Client: A phenylalanine sits between a lysine and an aspartate at the site I want to bind on the epsilon subunit of DNA polymerase III, the enzyme's proofreading subunit.

The target sequence is: MKEYVVVDLETTGLDPYKGCEIIEIGITEIKNEQIVKNYSRLIKPKGIISSFITELTHISNEMVENEEPLELVLPRFRKYIGDRTIIAHNAKFDLKFLNYYLRMLDLEPINNYICTVELLKKCKSYKGKNKKLETACAYYNIENINAHRADSDTLATAKLFLKIKDEY

My starting minibinder, of 77 residues, is: MTLREALERLKERADREIAENPEEIDFDIFERLFDEARAEAEEAVRRNNPGLTPEERRRLIQEFEDHLFLVWRENYK

Modelled complex:
Amino acid sequence: MKEYVVVDLETTGLDPYKGCEIIEIGITEIKNEQIVKNYSRLIKPKGIISSFITELTHISNEMVENEEPLELVLPRFRKYIGDRTIIAHNAKFDLKFLNYYLRMLDLEPINNYICTVELLKKCKSYKGKNKKLETACAYYNIENINAHRADSDTLATAKLFLKIKDEY
Amino acid sequence: MTLREALERLKERADREIAENPEEIDFDIFERLFDEARAEAEEAVRRNNPGLTPEERRRLIQEFEDHLFLVWRENYK
Repeated sequence: MKEYVVVDLETTGLDPYKGCEIIEIGITEIKNEQIVKNYSRLIKPKGIISSFITELTHISNEMVENEEPLELVLPRFRKYIGDRTIIAHNAKFDLKFLNYYLRMLDLEPINNYICTVELLKKCKSYKGKNKKLETACAYYNIENINAHRADSDTLATAKLFLKIKDEY
Repeated sequence: MTLREALERLKERADREIAENPEEIDFDIFERLFDEARAEAEEAVRRNNPGLTPEERRRLIQEFEDHLFLVWRENYK
């Protein structure tokens, strides 16, 4: 039985080592080549979300004001994933954030992953102009109505994975 | 050269490096390409604007970091 968890993070910047934080975690579960769960969770950061970040992510301080902080969410998330393989689009970005904060909480890192950008590099049939998620989705006719929200992006990434997983 | 001019030149360098490397850039490579630009921006702030408060310097460097985050999201995610 093949089980995967597609993940996507919204963050306040590029580098957790410079204080950037996770403000949304989205997931889509794949079980036996079927999408079986899709949801996301907003996370209350320690800092303030700037207007620049709100414009990029569509996540405001008011949206996260009453949400749980990462210290409560991440241990549950880590246990939830278990030993399943993580899928993400350009996965090293998401893994850098996840593993940084997992280490800060003395939790096991995530080492088993598939990057859909790397898969697209191996797809001889892919003729999109670049490998960003939006372009790949357009190429395969995958709709992503609420792009840049974590649950919509994990759903799109899951559909992309299912389209291309057997071509490499 | 002013601080803003230095930051704009670093942004242009970053954009040119991306254009000259049309292969799919993963996040590790993206970060490496701009680590030098960040170090240069921090040094330029220190050398060219010694009268700036720490808050003013931090804000200008943040403008550069925000630009890089926008570039990442628009081009690679």

Consultant: That phenylalanine is the target's F93. All the structures and effects I describe are a model's predictions, plausible but unverified by experiment. Each round is compared with the best design so far.

Client: In the binder's second helix, E31 forms a salt bridge with target K96 but also lies near the like-charged target D15. Can you tell me whether E31S improves affinity?

Consultant: No, predicted affinity is steady. Serine makes no lasting contact, so perhaps losing an attraction and a repulsion together evens out. The starting design stays.

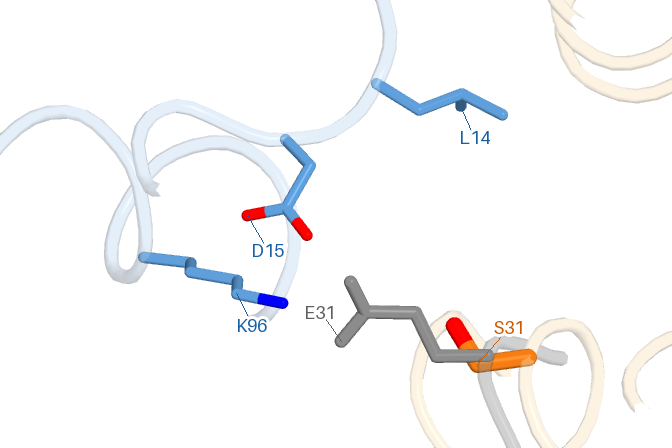
E31S near target L14, D15 and K96, with the old side chain gray, the new one orange and target residues blue. Here and below, any dashes link polar atoms that lie close in one sampled model; the discussion ignores those that don't recur across predictions.

Client: Binder N75, in the third helix, only grazes target K132. Suppose someone swaps in N75S. Is that an upgrade?

Consultant: No, more of a wash in the model. Serine grazes K132 too, and binder K77 loses a hydrogen bond to the target's H89 backbone at no evident cost. N75 stays.

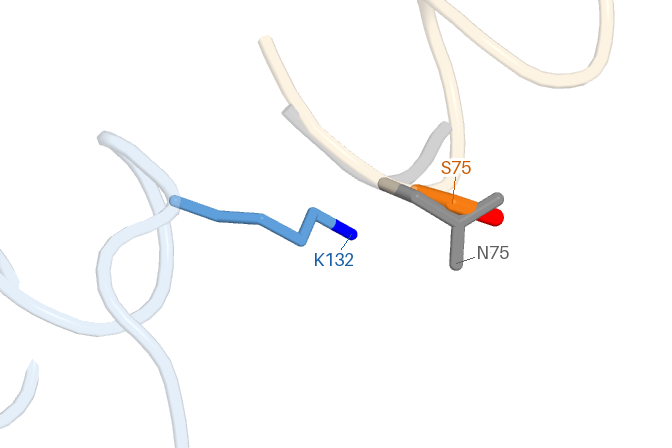
N75S beside target K132.

Client: The binder's end residue, K77, forms salt bridges with target D8 and D94, rests against F93, and hydrogen-bonds to the backbones of H89 and L133. Would you keep K77R or drop it?

Consultant: Keep it; predicted binding improves, making this the best design so far. Arginine has the same partners, while binder F34 replaces F27 against target L14. The contacts don't explain the gain, though arginine's broad, flat charged group may suit the aspartates better.

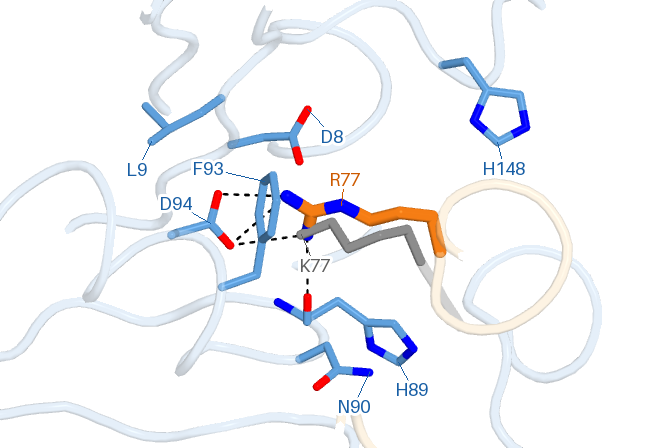
K77R among target D8, H89, F93 and D94.

Client: In the third helix, binder W72 lies against target L14, N90 and F93, and E74 has a backbone hydrogen bond with target K132. Is W72Y with E74D worth synthesizing for tighter binding?

Consultant: No, it is predicted to bind worse, so both edits go. D74 keeps the backbone bond, but Y72 misses N90, and binder R77 loses F93 and its bridge to D94. The smaller ring may fill the space less well, although the two edits can't be separated here.

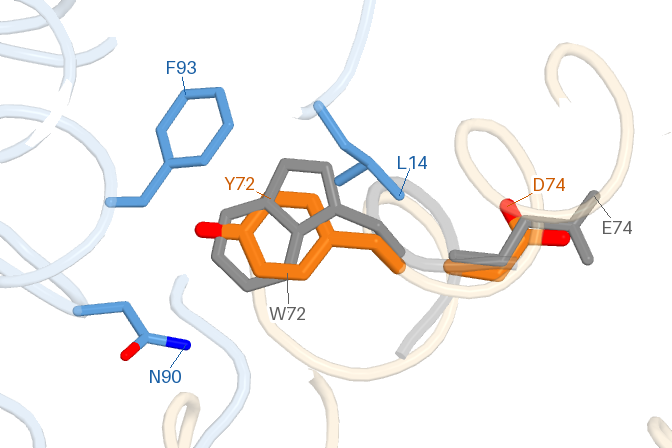
W72Y and E74D, shown with target L14, N90 and F93.

Client: Binder F69, also in the third helix, nestles among target T11, T12, G13, L14, I53 and L56, while E31 still pairs with target K96. Is E31Q with F69K likely to hurt the interaction?

Consultant: Yes, it likely hurts badly, and neither edit stays. The model can't place the binder reliably, so I have no new contacts to describe. Since E31S was tolerated, I suspect the lysine, which would bring a charge into a largely nonpolar pocket.

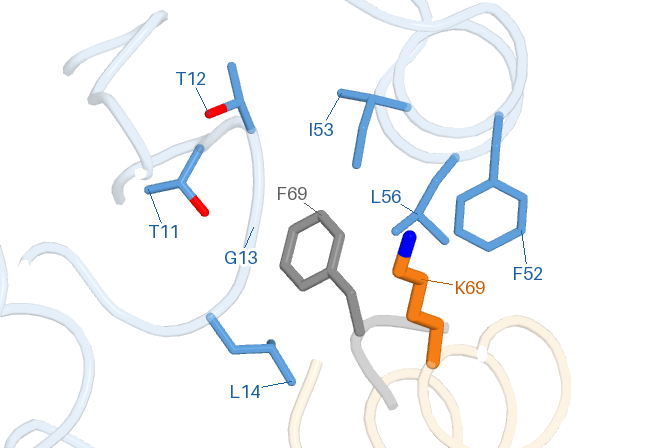
F69K by target T11 to L14, I53 and L56.

Client: Take that same F69, in its pocket between the target's L14 loop and L56 helix. In which direction does F69S alone push binding?

Consultant: Downward, by prediction, so F69 stays. Serine reaches only target L14. This single edit suggests that the ring matters because it spans the pocket and covers the greasy I53 and L56.

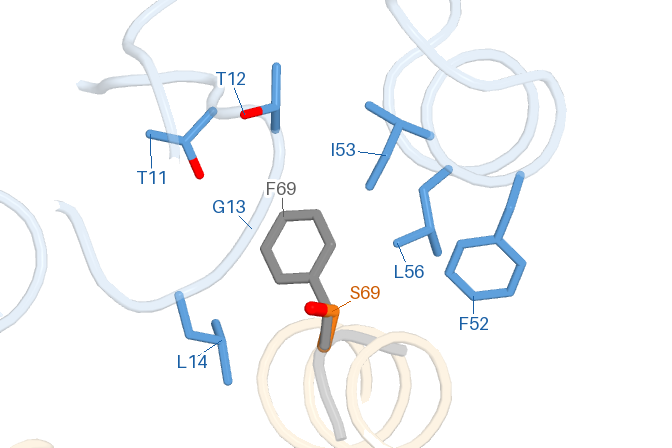
F69S by target G13, L14, I53 and L56.

Client: Binder D26, at the start of the second helix, currently has no stable target contact. Binder D66, in the third, leans on target F52. Does D26V with D66N improve affinity?

Consultant: Yes, predicted affinity improves, and both join R77 in the best design so far. V26 meets target V117 and makes a backbone hydrogen bond with E118, while N66 stays against F52. Valine offers a nonpolar partner to V117, and asparagine removes a charge beside an aromatic ring. Either could be responsible.

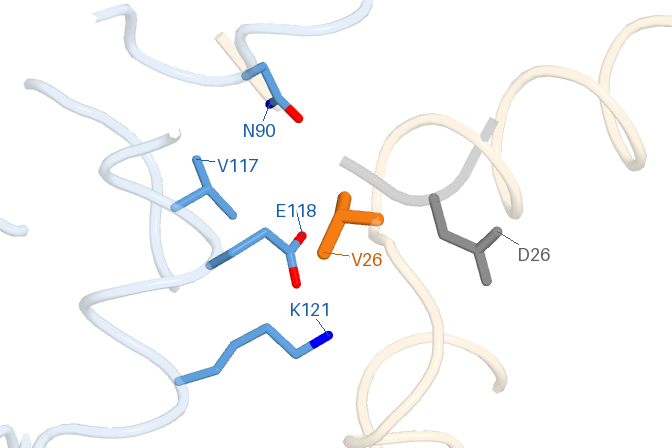
D26V near target V117, E118 and K121, with the old binder laid onto the new pose.

Client: Binder I25, in the loop before the second helix, touches target K92 and E118. Binder E65, in the third helix, just brushes target L14. Would swapping in I25P and E65A be an upgrade?

Consultant: No, the prediction is a wash, and neither is adopted. P25 keeps only K92, A65 has no firm contact, and binder V26 loses V117 and E118. Binder F30 and E31 settle against target L14 and K96, which may compensate, though binder D35 comes near the like-charged target D15.

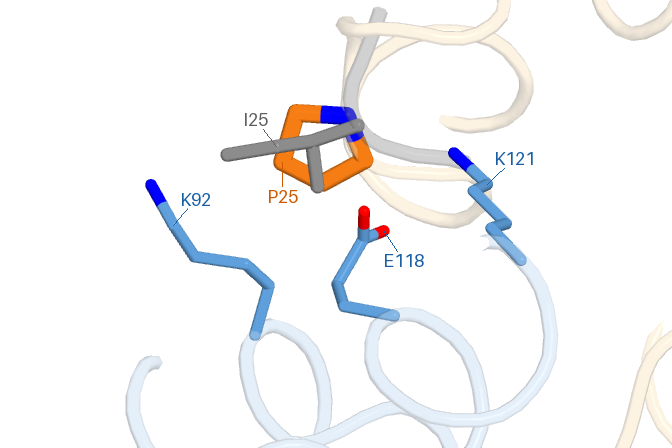
I25P near target K92, E118 and K121.

Client: Binder E23, in that same loop, makes only glancing contact with target K121, and F69 fills its pocket by target L14 and L56. Keep E23K with F69Y, or drop it?

Consultant: Either way; predicted binding doesn't shift, so the design stands. K23 remains marginal. Y69 retains most of the pocket contacts and hydrogen-bonds to target T11 and its backbone, while binder F27 loses target K96. The pocket seems to accept another aromatic ring, with the new bonds perhaps only repaying the cost of burying a hydroxyl.

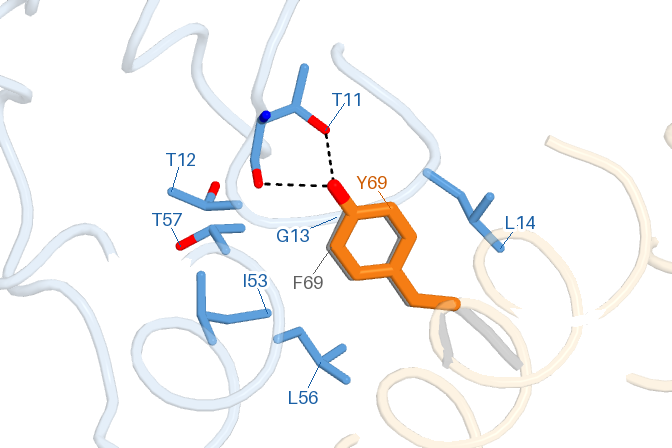
F69Y among target T11, G13, L14, I53 and L56.

Client: Binder F27, in the second helix, lies against target K92, F93 and K96. Binder R77 bridges to target D8 and D94 and contacts H89, F93 and L133. Is F27L with R77W worth making?

Consultant: No, it is predicted to bind far worse, and I'd discard both. L27 loses K96. W77 keeps the backbone bonds and touches target N90, L133, H148 and D153, but has no salt bridges. Binder I25 and V26 also let go of target E118, and V26 of V117. Leaving the aspartates without a positive partner is a plausible cause, but L27 may share the blame.

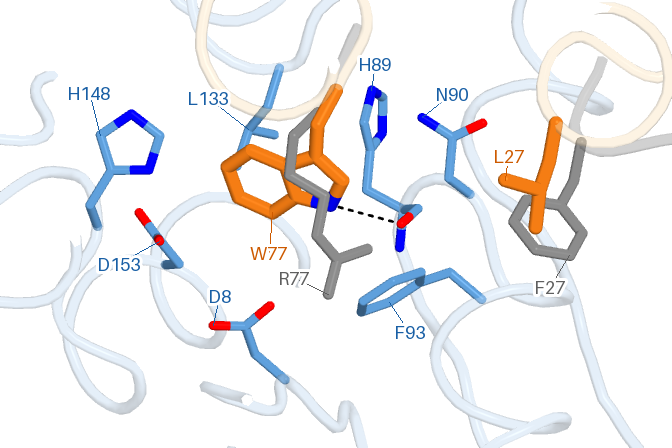
R77W and F27L, shown with target D8, F93, L133, H148 and D153.

Client: With binder F27 still against target K92, F93 and K96, and F69 in its pocket by L14, is F27I with F69R likely to hurt?

Consultant: Yes, the predicted damage is large, and both are rejected. No trustworthy bound arrangement emerges. As with lysine, a charge at position 69 probably suits the pocket poorly, but this pair also removes the ring at 27, so I can't apportion the loss.

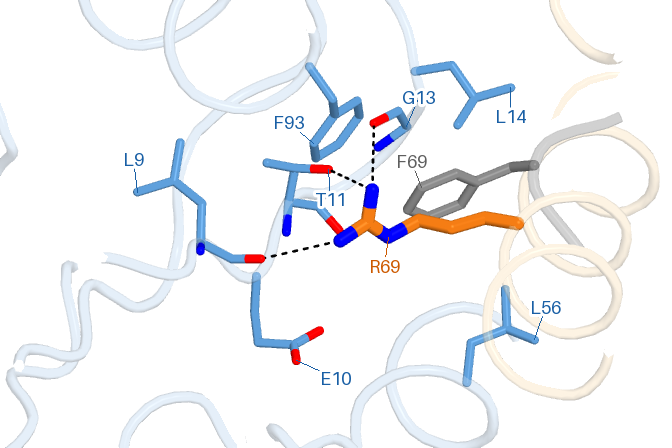
F69R near target E10, T11, L14 and L56.

Client: Binder N48, in the second helix, has no regular contact with the target. Which way does N48D push binding?

Consultant: Nowhere; predicted binding stays put, and N48 remains. Aspartate finds no partner either, as you might expect away from the interface. Elsewhere binder R38 comes to touch target K18.

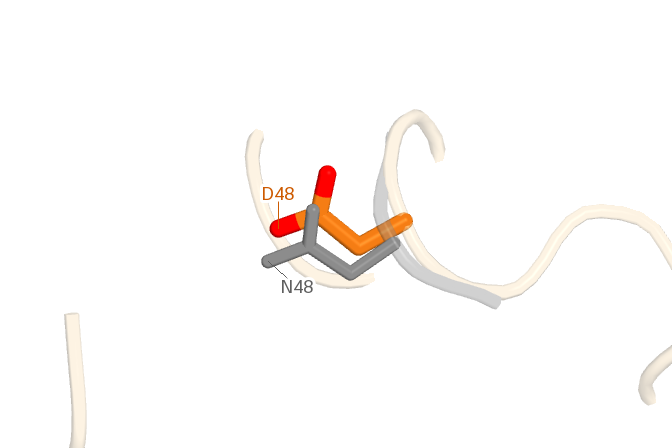
N48D, with no target residue close enough to draw.

Client: Return to binder W72, against target L14, N90 and F93. Does W72M alone improve affinity?

Consultant: No, predicted affinity drops, so tryptophan stays. Methionine holds only L14. Binder F27 and Y76 come against target N90, but F27 loses K96 and Y76 loses its backbone hydrogen bond with N90. Together with the tyrosine variant, this suggests that a broad ring is needed to cover the patch.

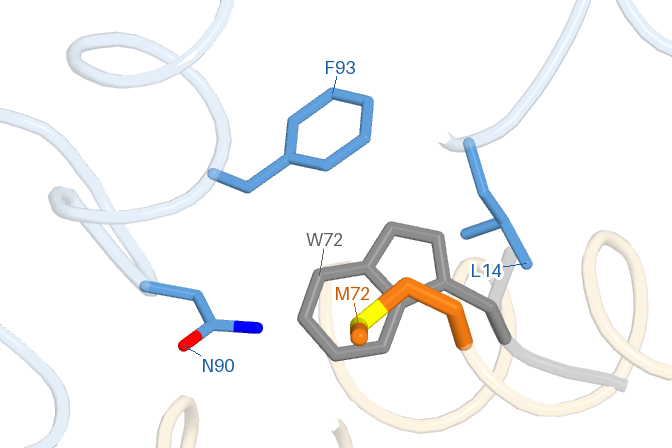
W72M beside target L14, N90 and F93.

Client: In the second helix, binder D28 rests against target K92 and forms a salt bridge with it, and F34 touches target L14. Suppose D28E and F34A go in together. An upgrade?

Consultant: Yes, a predicted upgrade, and both enter the best design so far. E28 hardly reaches K92, A34 has no settled contact, and binder V26 loses V117 and E118. Meanwhile binder F30 meets target L14, R38 meets K18, and H67 meets F52. Removing a bulky ring may let the helices seat differently, but neither edit is tested alone.

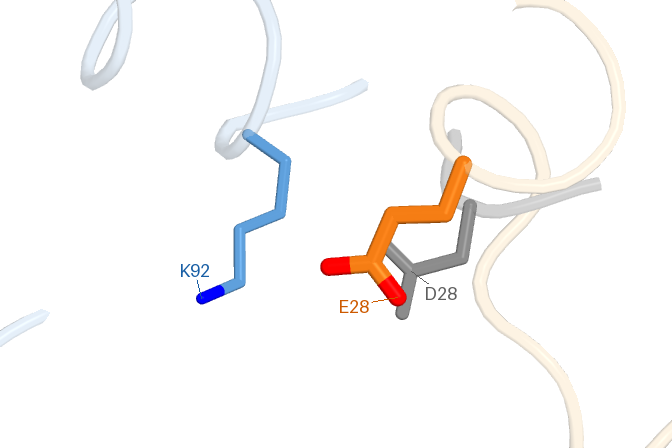
D28E beside target K92.

Client: Binder R38, further along that helix, now lies against target K18, positive beside positive. Would you keep R38D or drop it?

Consultant: Drop it; predicted binding suffers greatly. D38 does form a salt bridge with K18, and binder E23 gains one with target K131. However, binder P22 and E24 lose their backbone hydrogen bonds with target K121, and I25 leaves K92. The new pairing may draw the binder into a pose that sacrifices the loop's grip.

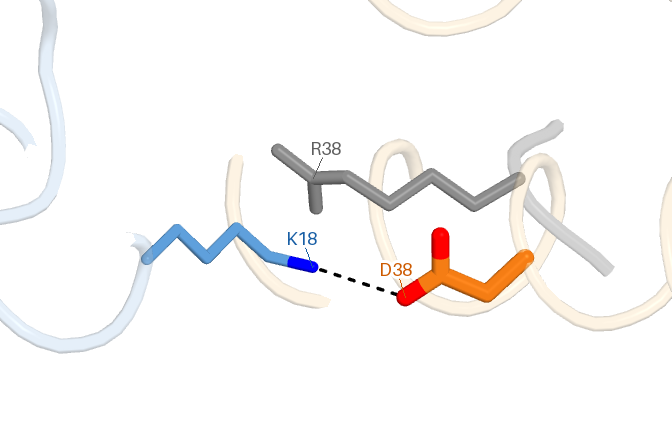
R38D beside target K18, with the old binder laid onto the new pose.

Client: Binder T53, in the loop between the second and third helices, makes no persistent target contact. Is T53S worth synthesizing?

Consultant: Probably not; predicted binding looks unchanged, and T53 stays. Serine makes no contact either, so the lost methyl group probably means little to the interface.

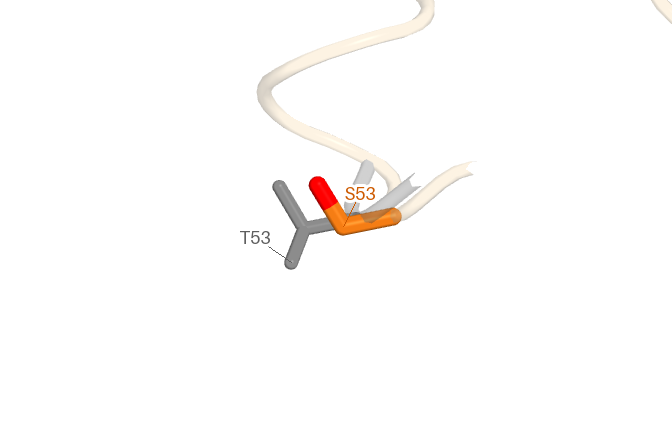
T53S, with no target residue close enough to draw.

Client: Which design comes out best, and what does this target want?

Consultant: The best carries D26V, D28E, F34A, D66N and K77R. It is predicted to bind far better than the start, with a confidently modelled interface.

Its sequence is: MTLREALERLKERADREIAENPEEIVFEIFERLADEARAEAEEAVRRNNPGLTPEERRRLIQEFENHLFLVWRENYR

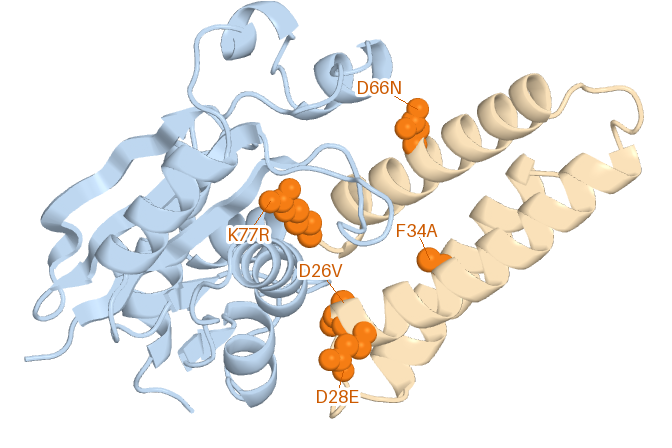
The final complex, with the target pale blue, the binder pale orange and side chains that differ from the start as orange spheres.

Consultant: The predictions favor an aromatic core on the binder: phenylalanine, or apparently tyrosine, at 69 among target L14, I53 and L56, and tryptophan at 72 across target L14, N90 and F93. F27 against target K92, F93 and K96 also looks worth keeping, though it is never changed alone.

Beside that core, they favor positive charge facing the target's acids, with arginine at 77 reaching D8 and R73 paired with E10. The neutral V26 and N66 are favored as a pair, as are E28 and A34. Binder positions 31, 48, 53 and 75 tolerate the edits tried.

They argue against shrinking 69 or 72, and probably against a charge at 69 or an uncharged ring at 77. They also favor preserving the binder loop's backbone bonds with target K121 and avoiding aspartate at 38, where a new salt bridge comes with much weaker predicted binding.